Student: The target is a MIP18 family-like domain-containing protein from unclassified Chloroflexota, possibly just one domain of it.

Its sequence is: MAEDTTPIVSDAEKQEKVLNALQAVLDPEIGLSVIDLDLIREVVFANEEAEVKMVLTTPFCPYGPMLINQIQSVSEQAAEMPVKVTVLPDKWEAPPWLR

The starting minibinder, 84 residues long, is: SRRRAENAFREWIDHVADNFPGVDVDYLYGIDVEDLNFNEFLDISLEVIIKINKYYPNASPDEIDRFFELYSIFLRALVQLKLQ

The predicted pose of the binder on its target:
């Protein structure tokens, strides 16, 4: 009898899948990857749910809700579980190569 | 690219000056875009939009939409300038 050999995917592997998928998500105002811009601060897993913690480049960004929804959708597809997106109050600082 | 960033910055400043004259942006005309730090511009733009909302609470949606359109055009031009 063949066993179900579905691999158990660790949190580290799920995190890598999420971050890799988010590489394709572009900030709508700057046009660069949310990963390259360091907008994604943490990806955590608990109770078969993931949480993506992020910052926005500016608090008044009119495209913020659209970006948040895109990050949630892409992360859910990559992690294969529900994802909550939390926008942190931290001020975004441009990476050195952008300054 | 420098020229593109300069034109975009000027256009953004002109829009604010023309449509929101109570917000002082005259000092921005003296800024060299090559010397402008990315976070500096974000701080400046935050101060400007806060003042627009404070002094012009009834600003037309079109004027606000144009502000953000020009803001985005300049941001992208500034990215290109920084990546040279």
């Amino acid at each position: 009898m063949a066993e179900d050999t579905t691999p158990i995917v660790s949190d580290a592997e799920k995190q890598e899948k999420v971050l890799n998928a988010l590489q394709a998500v572009l900030d709508p105002e700057i046009g660069l990857s949310v990963i390259d811009l360091d907008l994604i601060r943490e990806v955590v897993f608990a109770n078969e749910e993931a949480e993506v913690k992020m910052v926005l480049t500016t608090p008044f960004c009119p495209y913020g809700p659209m970006l948040i929804n895109q990050i949630q959708s892409v992360s859910e597809q990559a992690a294969e579980m529900p994802v909550k997106v939390t926008v942190l109050p931290d001020k975004w600082e441009a990476p050195p190569w952008l300054r | 690219s420098r020229r593109r960033a300069e034109n975009a910055f000027r256009e953004w400043i002109d829009h604010v000056a023309d449509n929101f004259p109570g917000v002082d942006v005259d000092y921005l005309y003296g800024i060299d875009v090559e010397d402008l730090n990315f976070n500096e511009f974000l701080d400046i733009s935050l101060e400007v939009i806060i003042k627009i909302n404070k002094y012009y609470p009834n600003a037309s949606p079109d004027e606000i939409d144009r502000f953000f359109e020009l803001y985005s055009i300049f941001l992208r031009a500034l990215v290109q300038l920084k990546l040279q």

Where do they meet?

Tutor: Binder helices 3 and 4 lie against a site made mostly of target loops, around Glu29, Phe60 and Trp92. All structures and outcomes here are predicted by a model rather than measured. Each round edits the best design so far, called the template, and is compared with it.

Student: What does N37T do?

Tutor: The prediction is essentially unchanged, so the template stays. In this binder loop, asparagine and threonine alike only graze the target's Arg99.

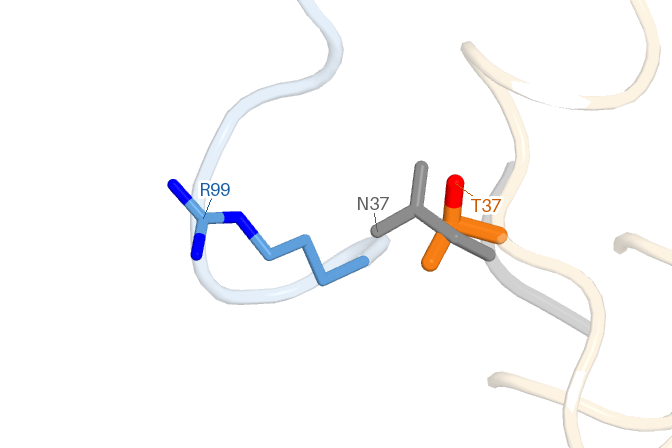
N37T is shown beside target Arg99, with the old side chain gray, the new one orange and the target blue. Each close-up shows one of several predicted models, with close polar atoms joined by dashes; some don't hold up in repeat predictions, and the text doesn't count them.

Student: And F38I with E63L?

Tutor: The pair comes out ahead in the prediction and becomes the template. On helix 3, Phe38 touches target Ile30, Trp92, Ala94 and Leu98; the smaller isoleucine keeps Trp92 and Leu98, while binder Leu42 gains target Thr58. Position 63, on helix 4, has no lasting target contact either way. The fit may be easier, but neither edit can take sole credit.

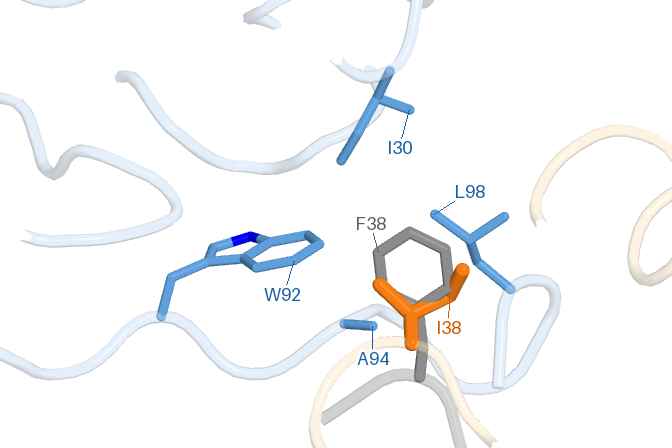
F38I is shown with target Ile30, Trp92, Ala94 and Leu98.

Student: What about D43A?

Tutor: It is a large predicted loss. Asp43 on helix 3 forms a salt bridge with target Lys91, whereas alanine has neither the charge nor any steady contact. New contacts elsewhere apparently cannot compensate.

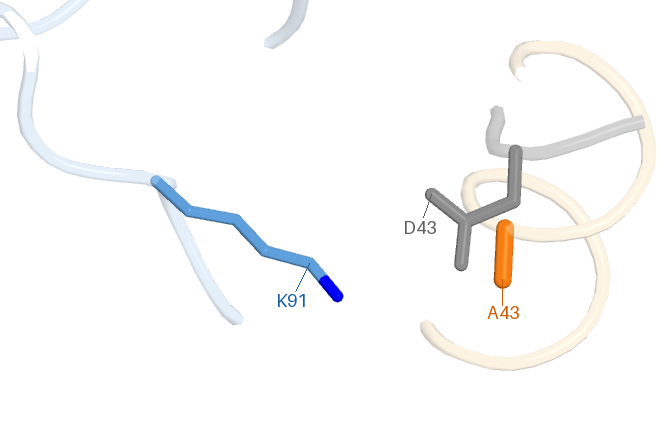
D43A is shown with target Lys91.

Student: How do I38Y and V79E fare together?

Tutor: They are strongly disfavored by the calculation. Binder Ile38 and Val79, the latter on helix 4, normally cover target Ile30, Trp92 and Leu98, but this variant cannot be placed reliably. A bulky ring, a charge on that greasy patch, or both could be responsible.

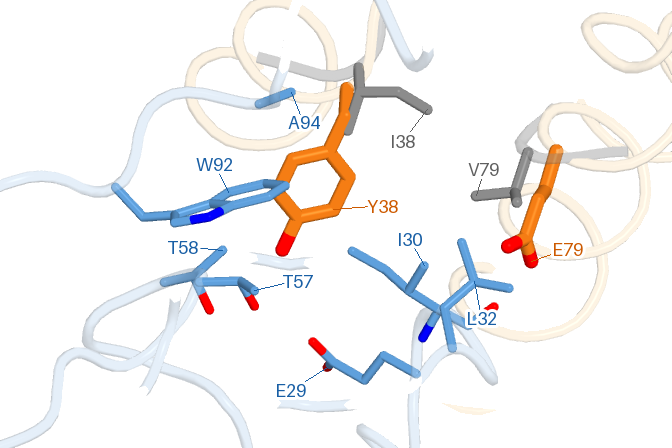
I38Y and V79E are laid onto the template's pose, near target Ile30, Leu32 and Trp92.

Student: What happens with L42F?

Tutor: It comes out level, and the template keeps leucine. Leu42 on helix 3 rests against target Thr57, Thr58 and Trp92. Phenylalanine holds these and adds Ile30, but helix 4 sheds some packing, perhaps cancelling the benefit.

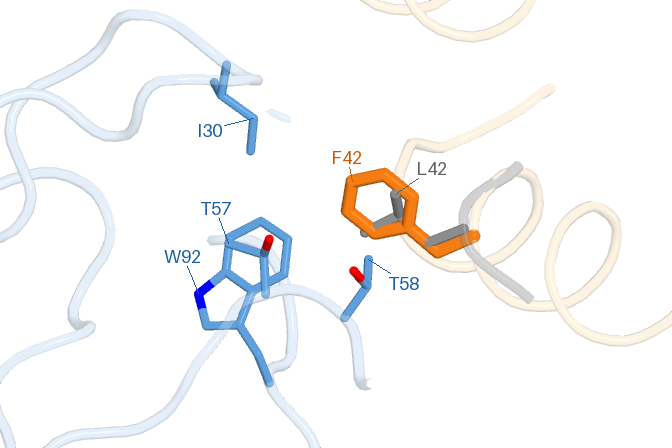
L42F is shown with target Ile30, Thr57, Thr58 and Trp92.

Student: And L42F combined with D43M?

Tutor: That is a far poorer predicted binder, with no dependable placement on the target. Since L42F alone is tolerated, suspicion falls on Met43, which, like alanine, cannot form the salt bridge to target Lys91.

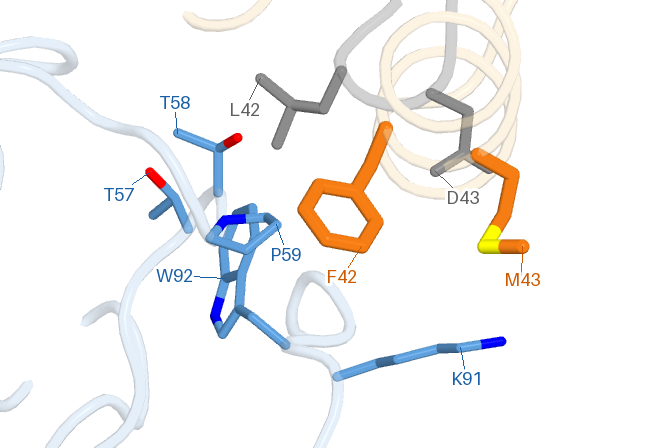
L42F and D43M are shown with target Thr57, Thr58, Lys91 and Trp92.

Student: What does V79M give?

Tutor: It falls far behind in the prediction. Methionine touches target Ile30 and Leu98 just as valine does, but binder Asn39 loses its hydrogen bond to the target's Trp92 backbone. The longer side chain may nudge the binder out of position.

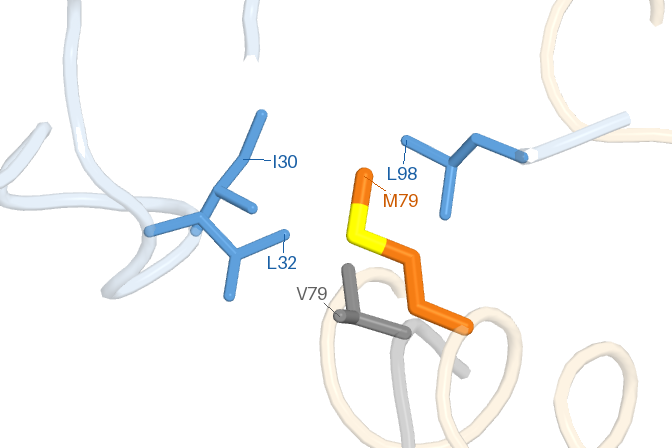
V79M is shown with target Ile30, Leu32 and Leu98.

Student: How about S72Y with V79L?

Tutor: The calculation strongly disfavors them. Ser72 on helix 4 only brushes target Glu29 and Tyr63, and with both side chains enlarged, no reliable pose emerges. Crowding is plausible, though this round cannot say at which position.

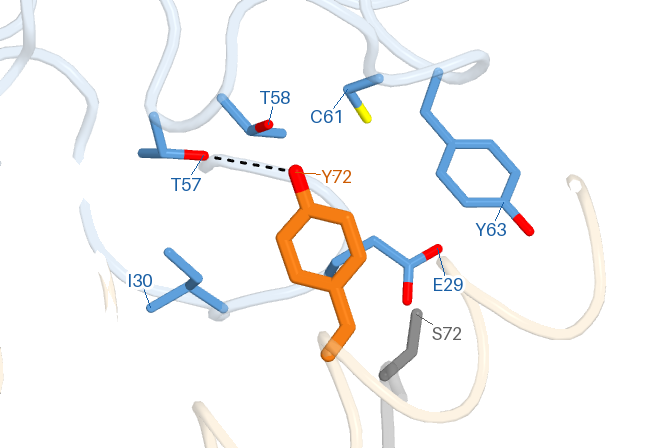
S72Y is shown with target Glu29, Ile30 and Tyr63.

Student: And R76K?

Tutor: There is no real predicted change, so arginine stays. Arg76 on helix 4 hydrogen-bonds to the backbone of target Pro28 and Glu29 and touches Ile30, while lysine simply leans on Glu29. The contacts do not explain why losing those bonds costs so little.

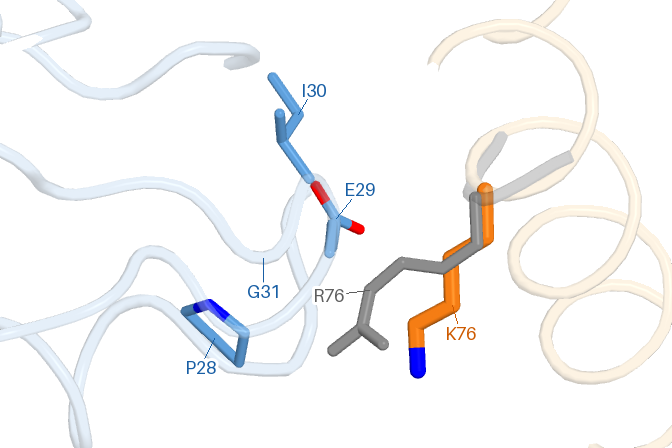
R76K is shown with target Pro28, Glu29 and Ile30.

Student: What comes of L42A?

Tutor: A large predicted loss. Leucine's packing against target Thr57, Thr58 and Trp92 disappears, and alanine scarcely reaches Phe60. Given that phenylalanine is tolerated, this position seems to need hydrophobic bulk.

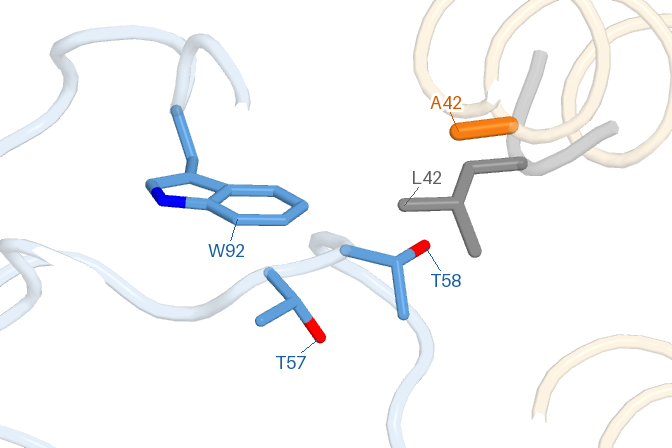
L42A is shown with target Thr57, Thr58 and Trp92.

Student: What about L75K?

Tutor: It comes out behind in the prediction. Leu75 on helix 4 lies against target Glu29 and Ile30. Lysine keeps both, adding a salt bridge to Glu29 and hydrogen bonds to Thr57 and Thr58. However, binder Ile38 and Asn39 lose contacts with target Trp92, which, with the cost of partly burying a charge, may outweigh the additions.

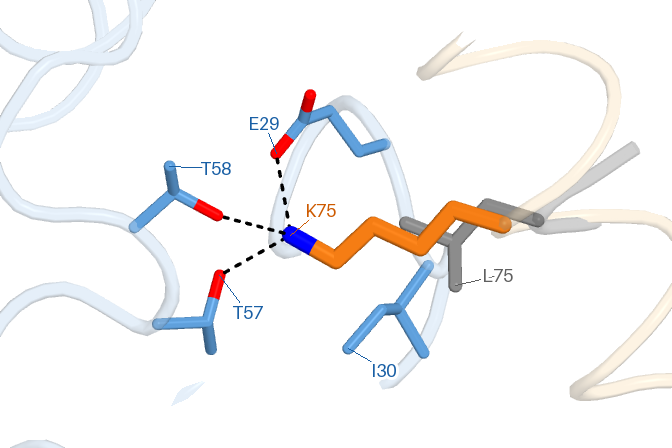
L75K is shown with target Glu29, Ile30, Thr57 and Thr58.

Student: How does N37T fare on the current template?

Tutor: Here it is favored by the calculation and carried forward. Both residues sit against target Arg99, but with threonine, the binder's Ile38 gains a backbone-to-backbone hydrogen bond to Arg99. The edit is neutral in the first round, so its value seems to depend on context, perhaps on the neighboring isoleucine.

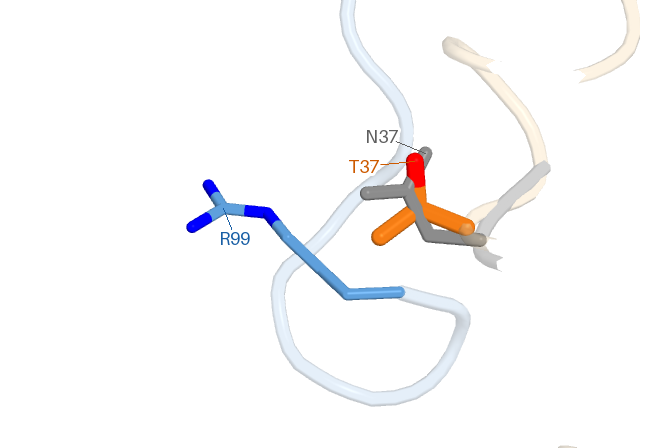
N37T is shown with target Arg99.

Student: And N39M?

Tutor: It makes a much poorer predicted binder. Asn39 on helix 3 hydrogen-bonds to the backbone of target Trp92 and Ala94 and touches Glu93. Methionine lacks the amide for those bonds, which may be why the variant finds no convincing pose.

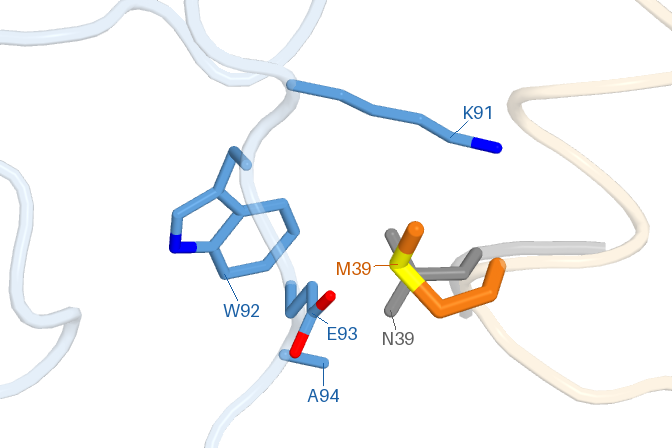
N39M is shown with target Trp92, Glu93 and Ala94.

Student: What does L83F do?

Tutor: It lands far behind in the prediction. Leu83 on helix 4 meets target Trp97; phenylalanine keeps that and adds Leu32, while binder Thr37 loses target Arg99. These modest changes do not explain so large a drop.

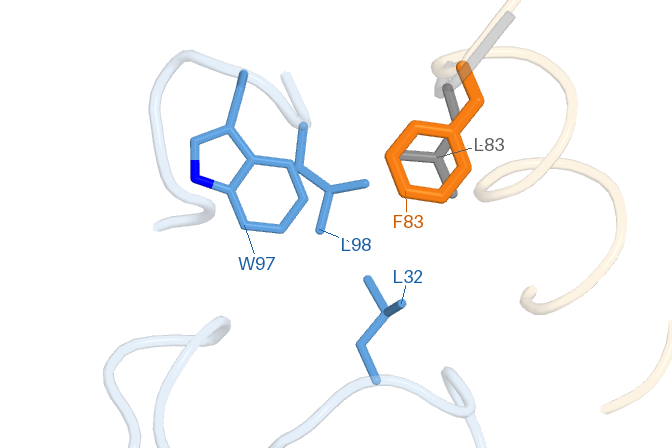
L83F is shown with target Leu32, Trp97 and Leu98.

Student: How about Y71K?

Tutor: That is a predicted gain, and it joins the template. Tyr71 on helix 4 rests on target Glu29, and lysine preserves the packing while adding a salt bridge. The charge pairing probably outweighs what is lost, including the contacts of binder Thr37 and Ile38 with target Arg99.

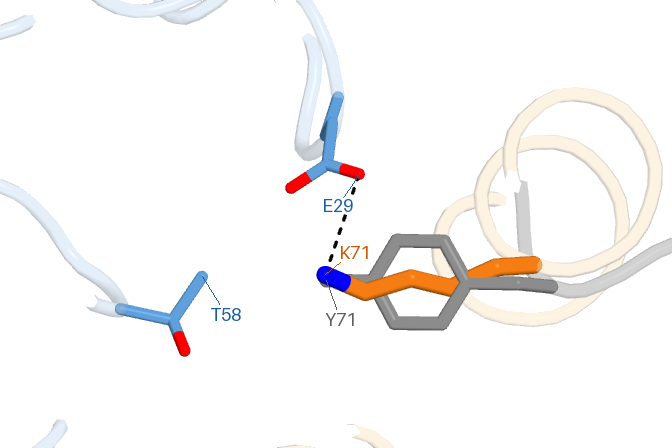
Y71K is shown with target Glu29 and Thr58.

Student: And N39L?

Tutor: It is heavily disfavored by the calculation. Leucine is about asparagine's size and still touches target Trp92 and Ala94, but cannot hydrogen-bond to their backbone. Together with N39M, this suggests that the polar amide is what matters.

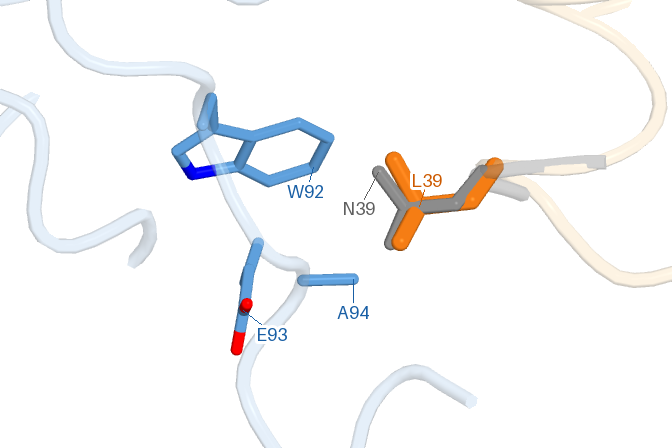
N39L is shown with target Trp92, Glu93 and Ala94.

Student: What happens with L46D?

Tutor: It gives a better predicted binder, which becomes the template. Leu46 on helix 3 lies against target Pro59 and Phe60. Aspartate gives up Pro59, keeps Phe60 and hydrogen-bonds to Thr58, so a polar partner seems to suit this loop better than packing alone.

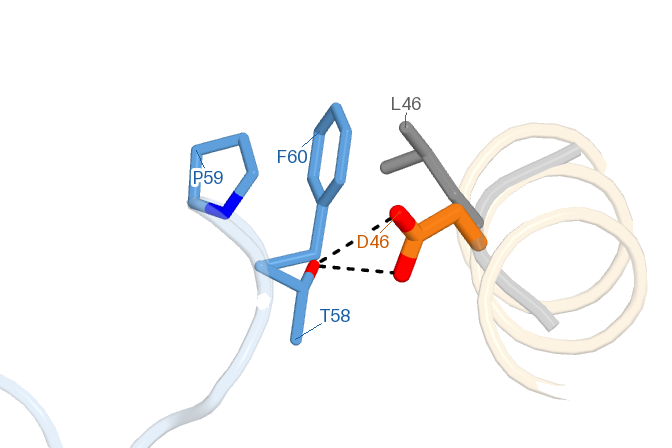
L46D is shown with target Thr58, Pro59 and Phe60.

Student: And L75R with L83F?

Tutor: Together they bring a large predicted loss. Arg75 keeps leucine's contacts, adding a salt bridge to target Glu29 and a hydrogen bond to Thr57. Binder Phe83 stays on target Trp97, but binder Ile38 loses target Leu98. L83F is already costly alone, so arginine's share is unclear.

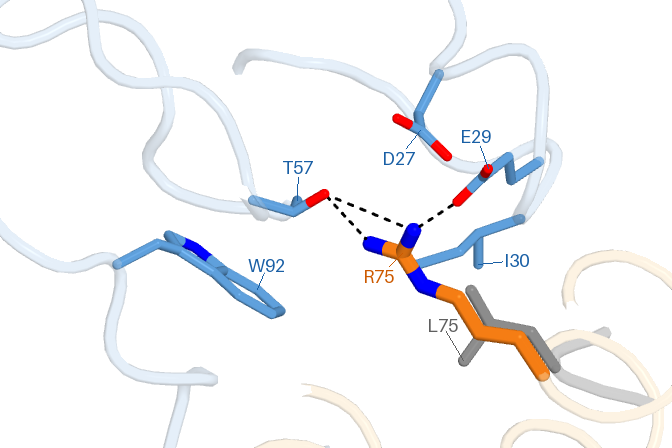
L75R is shown with target Glu29, Ile30 and Thr57.

Student: Which design is best overall?

Tutor: The template carrying N37T, F38I, L46D, E63L and Y71K. It comes out far ahead of the start in the prediction, with a confidently modelled interface.

Its sequence is: SRRRAENAFREWIDHVADNFPGVDVDYLYGIDVEDLTINEFLDISDEVIIKINKYYPNASPDLIDRFFELKSIFLRALVQLKLQ

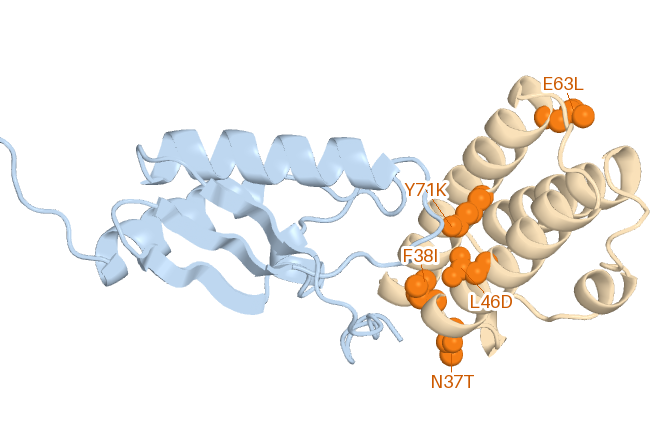
The final complex is shown with the target pale blue, the binder pale orange and side chains that differ from the start as orange spheres.

Student: So what does this target want from a binder?

Tutor: On helix 3, the predictions favor specific polar partners: Asn39 for the backbone of target Trp92 and Ala94, Asp43 for target Lys91, and Asp46 for target Thr58. Beside them, Ile38 and a sizeable hydrophobic residue at 42 cover target Trp92, with threonine preferred at 37 in this setting.

On helix 4, they favor lysine at 71 facing target Glu29, and accept arginine or lysine at 76. Binder Leu75, Val79 and Leu83 supply aliphatic packing against target Ile30, Leu32, Trp97 and Leu98.

They disfavor hydrophobic replacements at 39 or 43, shrinking 42, enlarging 79 or 83, and a positive charge at 75, even where the new side chain adds contacts of its own.